The surface this nanobody covers is a mostly helical, largely hydrophobic patch on a response regulatory domain-containing protein from an Acidobacteriota bacterium. Nothing here is measured: the structures are computed, and each change in binding reflects how a model rates that variant's interface.

Target sequence: MPRVLIVDDQKFVRDALRDLLAAKEPYWELSEAANGHEAVDLVRRTTPEVVVLDIVMDGMGGVAAAYEIQAIAPETKIVFISTHYTVGEASIITHLVGTGAFVQKADTARLLIPTIKRLLEEAGQPA

Starting nanobody: QVQLQESGGGLVQPGGSLRLSCAASGSISSINAMGWYRQTPGNQRELVATIIYGGYTIYADSLKGRFTISRENAENTVYLQMNSLKPEDTAIYYCKYFELTRRLDLQFYWGQGTQVTVSS

A model of the two together, with the target as the first chain:
Amino acid sequence: MPRVLIVDDQKFVRDALRDLLAAKEPYWELSEAANGHEAVDLVRRTTPEVVVLDIVMDGMGGVAAAYEIQAIAPETKIVFISTHYTVGEASIITHLVGTGAFVQKADTARLLIPTIKRLLEEAGQPA
Amino acid sequence: QVQLQESGGGLVQPGGSLRLSCAASGSISSINAMGWYRQTPGNQRELVATIIYGGYTIYADSLKGRFTISRENAENTVYLQMNSLKPEDTAIYYCKYFELTRRLDLQFYWGQGTQVTVSS
Repeated sequence: MPRVLIVDDQKFVRDALRDLLAAKEPYWELSEAANGHEAVDLVRRTTPEVVVLDIVMDGMGGVAAAYEIQAIAPETKIVFISTHYTVGEASIITHLVGTGAFVQKADTARLLIPTIKRLLEEAGQPA
Repeated sequence: QVQLQESGGGLVQPGGSLRLSCAASGSISSINAMGWYRQTPGNQRELVATIIYGGYTIYADSLKGRFTISRENAENTVYLQMNSLKPEDTAIYYCKYFELTRRLDLQFYWGQGTQVTVSS
């Protein structure tokens, strides 16, 4: 039963992602954070299998949060989300950052759940 | 802040070759990627090729084999060698510089673009 943490500084985005995931995967355990610092604190306490993480947030940005998360929970998988990258840039971002998968926010309804399932399968965890 | 200077565009016949260059200056991060995008009228910019620090390269699937990206030893200048050019390669080609800063922020800078025109 995967635990998924949703991190975005916009409540509307968190609500939409929560509703999407809960409707399509009712057995997944969902939690939320509004910023990178809160996300790191939640990961320290709960060690979710996946974090869905906005790249651009005020204060601690998404990449910095991902690095902290990887340091405290190396098995946790990261899916970055963003509004401003073109097709093909996902590979650039993941190579620069060194971890995580990438889904554009406009594509989350289509791609987020398949991406999470792929990452869980690569880690040997049931989707 | 990073500034990009592009050169090498122009008019070429089908089957010809061009070499684009892009020089980056300013505060350069050691964790960077530099590459080329192109834009045709009515469309969004699309990735052509990128070279990432350490030498890893990424190409658009349809262009692999005809285009080659490379970096000069200083790693502040990248080149796009374009061979076997076709009319559909006609576009404005933009350099893009991507970096991860020491504070772990992703930043981008665009060049002004250089026109490549492939026609008889």

Numbering is sequential along each chain and follows no antibody scheme. At the start, the binder's CDR1 touches target L96, and CDR2 lies along target S91, I92, H95 and L96. CDR3 reaches from target Y85 across to V63, A64 and Y67. Target E89 takes a salt bridge from binder K96 and a hydrogen bond from framework Y37.

Trial 1 makes F98A in CDR3, and the predicted loss is large. The phenylalanine lies against target Y85, E89, I92 and L96, and with alanine the model cannot place the binder reliably. A methyl group probably leaves a hole in the middle of the interface.

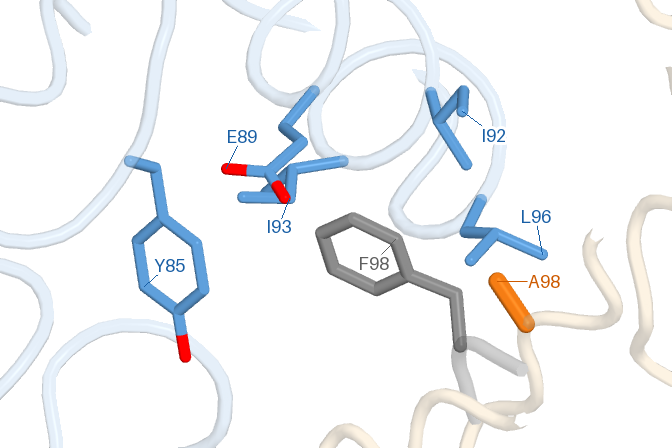
F98A beside target Y85, E89, I92, I93 and L96, with the old side chain gray, the new one orange and target residues blue. Dashes in these pictures mark polar contacts in a single prediction; the text counts only contacts that most of the models share.

Trial 2, Y56H in CDR2, leaves predicted affinity about the same. Histidine rests against target H95 as tyrosine does and adds a hydrogen bond to it. That brings no evident benefit, perhaps because water would serve as well, and the tyrosine stays.

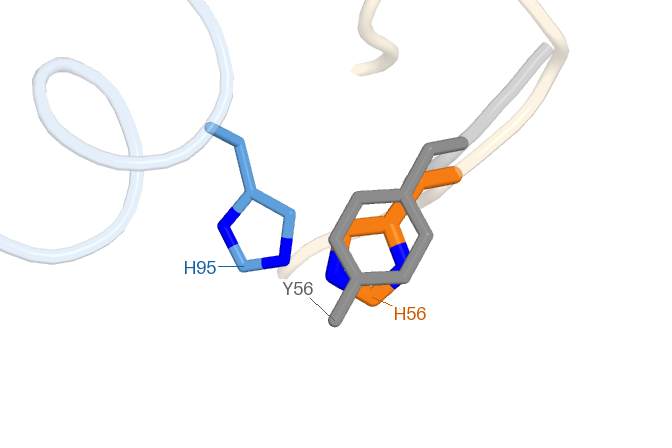
Y56H beside target H95.

Trial 3 pairs I52L in CDR2 with L106R in CDR3, and predicted affinity is far lower. Beforehand, I52 touches target H95 and L106 touches target Y85 and I93; afterwards there is no dependable pose. Burying a charge among nonpolar side chains is the likelier problem, but the two mutations are not separated.

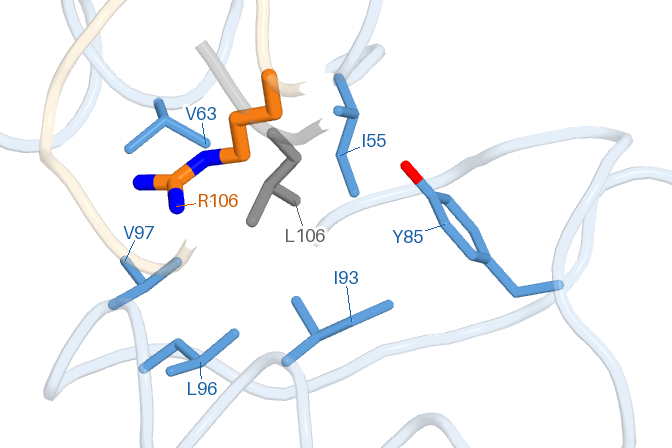
L106R laid onto the earlier design's pose, among target I55, V63, Y85, I93, L96 and V97.

In trial 4, L100Q in CDR3 brings a large predicted loss. Leucine contacts target V63, whereas glutamine lies against target Y67 and hydrogen bonds to it. Binder L106 also loses target I93. The new bond appears to be poor compensation for the hydrophobic packing given up.

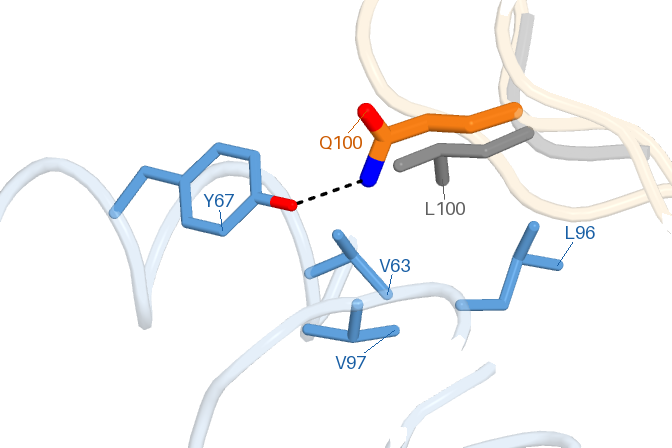
L100Q with target V63, Y67, L96 and V97.

Trial 5 combines N32E in CDR1 with F98D, for a large predicted loss. N32 only grazes target L96, while F98 is central, and the variant has no trustworthy placement. I suspect the aspartate, which removes the ring and would put a negative charge near target E89, though N32E may contribute.

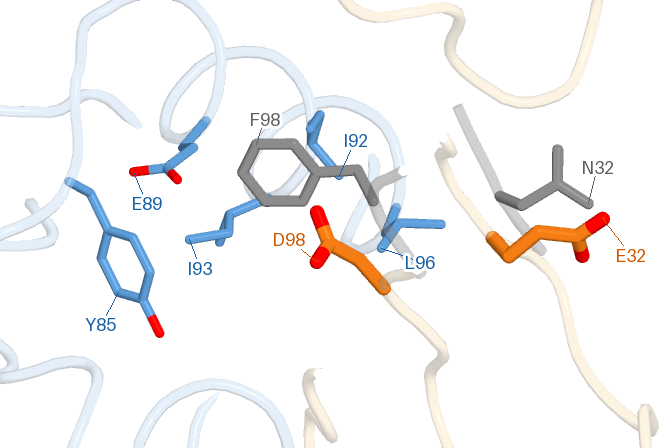
F98D and N32E with target Y85, E89, I92, I93 and L96.

With L100N and F108R, both in CDR3, trial 6 gives far lower predicted affinity. The original residues cover target V63 and Y85 respectively, and the model finds no convincing arrangement for the variant. Both mutations put polar groups where nonpolar ones pack, so either could be responsible.

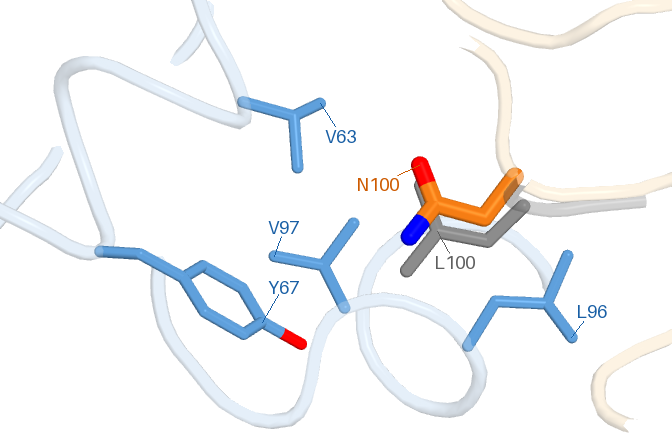
L100N laid onto the earlier design's pose, near target V63, Y67, L96 and V97.

Trial 7 tries Y56G with F98L, and predicted affinity is lower. Glycine gives up the contact with target H95. Leucine still reaches target I92 and L96 but no longer Y85 or E89, suggesting that it fills only part of the ring's space. The cost could come from either site.

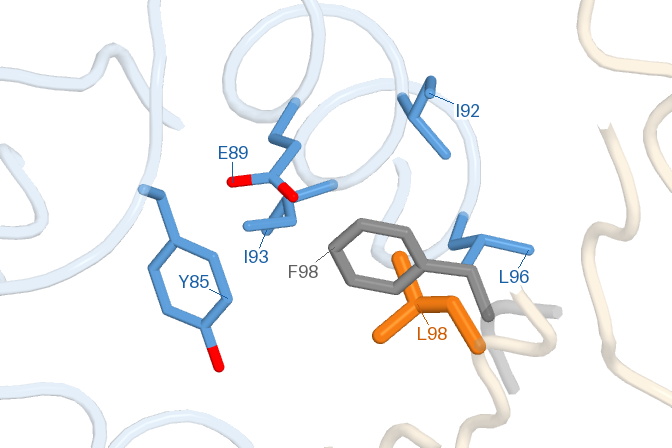
F98L with target Y85, E89, I92, I93 and L96.

Trial 8 makes L100I and yields a predicted gain. Where leucine touches target V63, isoleucine also reaches target L96 and V97, although binder A33 and F98 let go of L96. Branching closer to the backbone seems to suit this hydrophobic cluster. The variant replaces the starting nanobody as the best design so far.

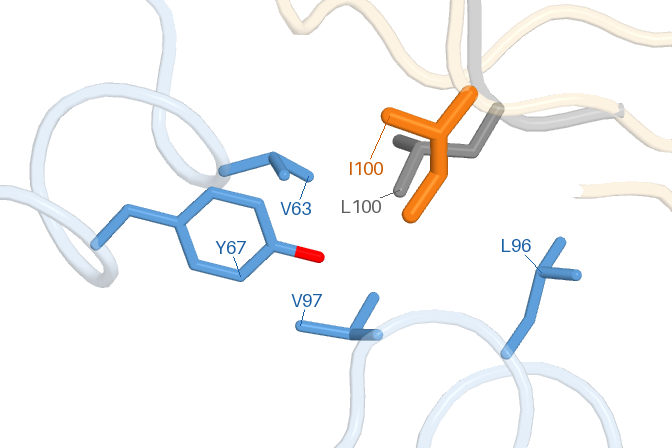
L100I with target V63, Y67, L96 and V97.

Trial 9 adds I31T in CDR1 and F108D, and predicted affinity is higher. Threonine only brushes target L96, which I31 packs against. Aspartate keeps the phenylalanine's contact with target Y85 and adds hydrogen bonds to H84 and Y85, while binder F98 picks up target I93. The new bonds to the target loop are a plausible explanation, although I31T may share the credit. Both mutations are carried forward with L100I.

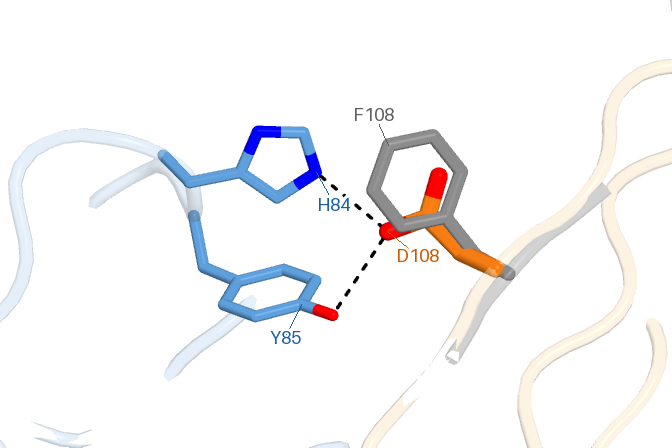
F108D beside target H84 and Y85.

Trial 10 introduces I100Y and L106M, with a large predicted loss. In the best design so far, I100 fits against target V63, L96 and V97, and L106 against target I55, Y85 and I93. The variant cannot be positioned with confidence. Tyrosine may be too bulky here, but methionine could also disturb the fit.

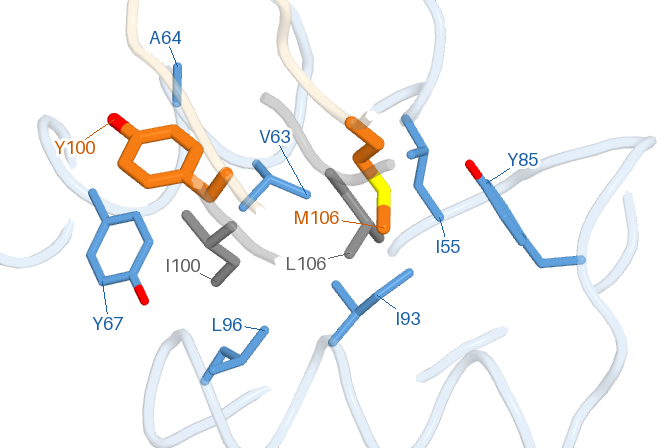
I100Y and L106M among target I55, V63, A64, Y67, Y85, I93 and L96.

Y56R, in trial 11, lowers predicted affinity. Arginine keeps the contact with target H95 and hydrogen bonds to it, and binder I58 now touches H95 too. Elsewhere, binder Y37 loses its hydrogen bond to target E89, and binder D108 comes close to that same negative charge. These distant changes may outweigh the local bond.

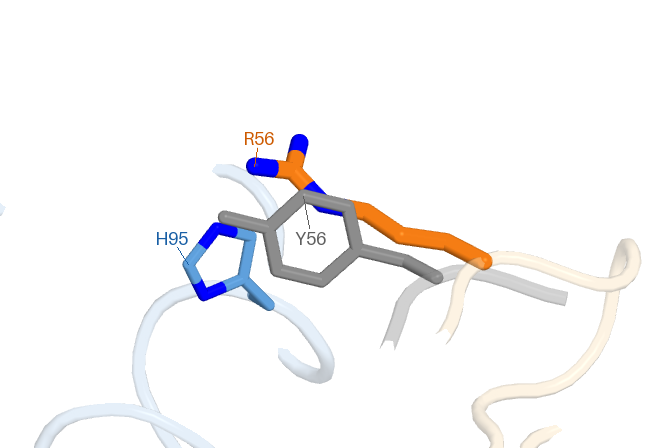
Y56R beside target H95.

Trial 12 puts T31Y together with Y56N, and the result is a predicted loss. Residue 31 still only skims target L96, while asparagine gives up target H95, which binder I58 now contacts. Binder L106 gains a backbone hydrogen bond to target Y85 but loses I55, D108 loses its bond to Y85, and F98 leaves target I93. The missing ring at 56 may matter, though its effect is not isolated.

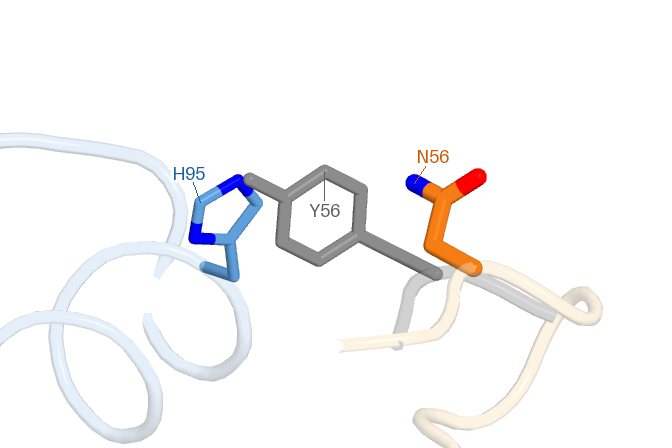
Y56N beside target H95.

Trial 13 tests Y56Q alone, and predicted affinity is lower. Glutamine hardly reaches target H95, and binder I58 trades target S91 for H95. Binder Y37 loses its bond to target E89, while D108 loses its bond to target H84 and sits near E89. As with arginine, a flexible chain may seat the binder less well than a ring.

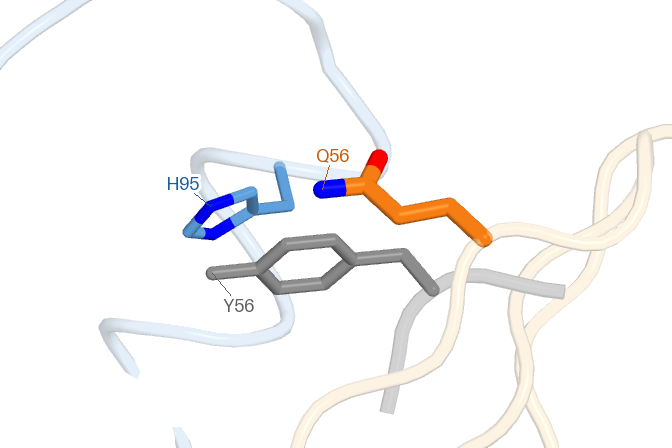
Y56Q beside target H95.

In trial 14, D108Q produces a large predicted loss. Glutamine still lies against target Y85, but the aspartate's hydrogen bonds to H84 and Y85 give way to a bond to the H84 backbone. Binder F98 also loses target I93. Polarity alone seems insufficient here, and the short carboxylate probably suits the loop better.

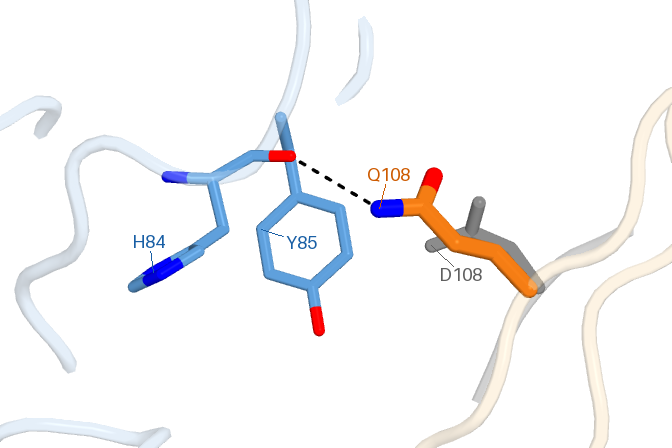
D108Q beside target H84 and Y85.

Trial 15 makes Y56F, with predicted affinity essentially unchanged. Phenylalanine meets target H95 just as tyrosine does. Together with the histidine result, this suggests that the ring matters and the hydroxyl is dispensable. The best design so far keeps Y56.

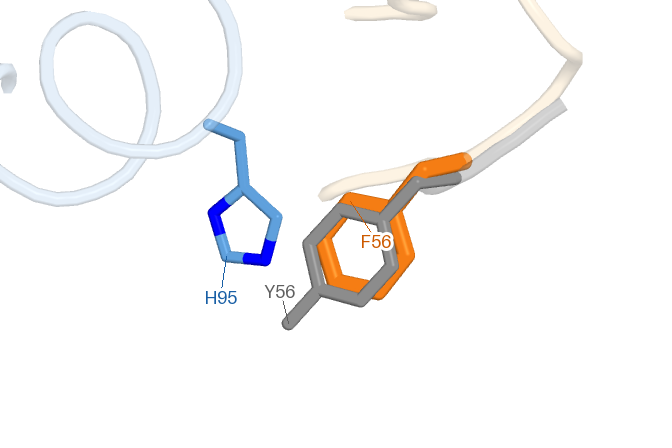
Y56F beside target H95.

Trial 16 changes neighbors in CDR3, L106I and Q107V, and predicted affinity falls sharply. Isoleucine keeps target Y85 and I93 but exchanges I55 for V63, and valine loses the glutamine's glancing contact with Y85. Binder D108 loses its bonds to target H84 and Y85 and approaches E89, whose bond to binder Y37 also goes. Adjacent beta-branched residues may distort this stretch of CDR3.

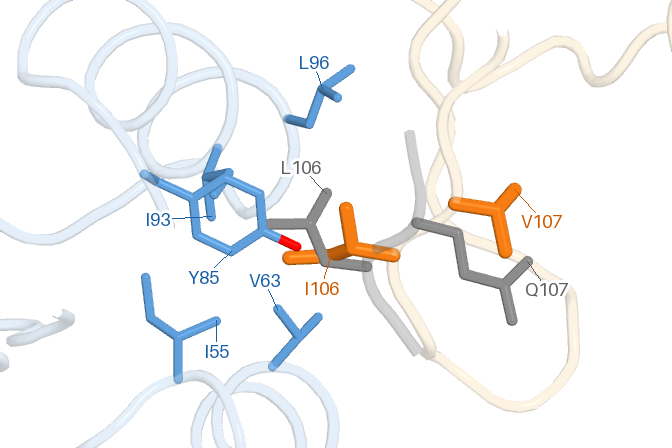
L106I and Q107V with target I55, V63, Y85, I93 and L96.

Trial 17 combines L106M with D108Q, giving a large predicted loss. Methionine likewise swaps target I55 for V63, glutamine touches target Y85 without hydrogen bonding, and binder F98 shifts from target I93 to L96. Since D108Q is very costly by itself, this says little about methionine.

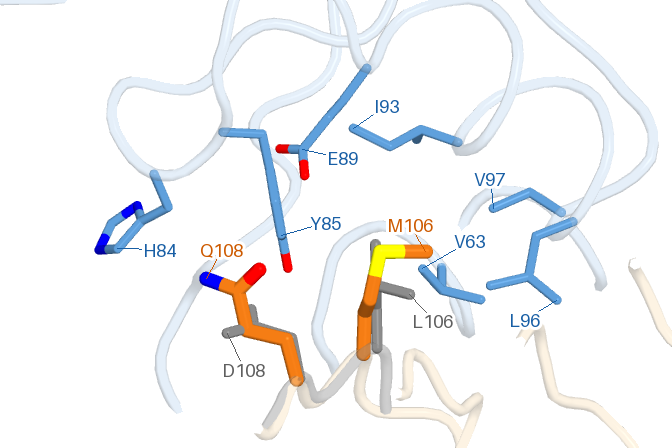
L106M and D108Q with target V63, H84, Y85, E89, I93, L96 and V97.

Trial 18 pairs Y56F with I58V in CDR2, and predicted affinity holds about level. The ring stays on target H95, and valine keeps target I92 while losing S91. The serine contact therefore looks expendable. Neither mutation is kept.

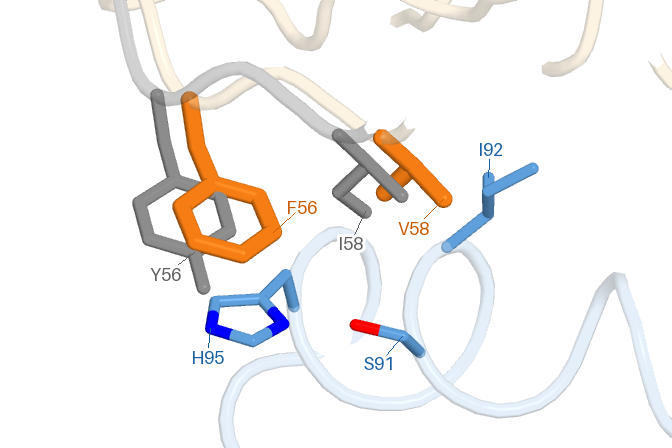
I58V and Y56F with target S91, I92 and H95.

The best design overall comes from trial 9 and carries I31T, L100I and F108D. Its predicted affinity is far higher than that of the starting nanobody, and its interface is modelled with confidence.

Final sequence: QVQLQESGGGLVQPGGSLRLSCAASGSISSTNAMGWYRQTPGNQRELVATIIYGGYTIYADSLKGRFTISRENAENTVYLQMNSLKPEDTAIYYCKYFEITRRLDLQDYWGQGTQVTVSS

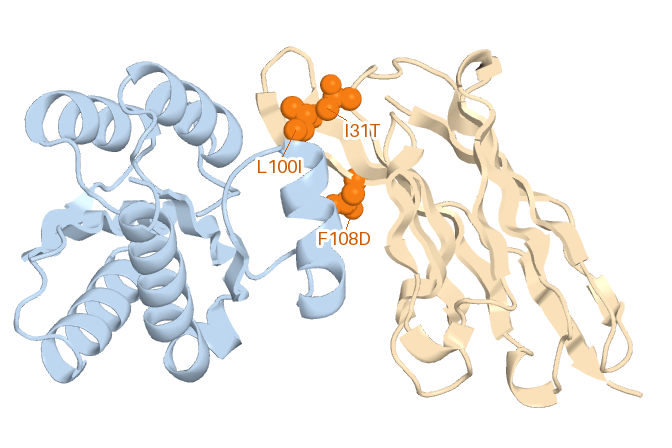
The whole final complex, with the target pale blue, the binder pale orange and the side chains that differ from the start as orange spheres.

For this target, the predictions favor a closely fitted hydrophobic CDR3 with specific polar contacts beside it. Binder position 98 does best as phenylalanine, spanning target Y85, E89, I92 and I93. Position 100 prefers isoleucine against target V63, L96 and V97, and the best design has aspartate at 108, bonded to target H84 and Y85. Leucine is the safest choice at 106, though it is only ever changed alongside another residue. In CDR2, position 56 favors an aromatic ring against target H95, and 58 tolerates the smaller valine. Binder Y37 and K96 hold target E89, and L104 covers target A64 and Y67, but these are never mutated.

The predictions argue against shrinking or charging the hydrophobic core, putting a polar residue at 100, using flexible polar chains at 56, or replacing D108 with glutamine. They also disfavor variants that bring D108 close to target E89. An added hydrogen bond does not appear to help when it comes at the expense of hydrophobic packing.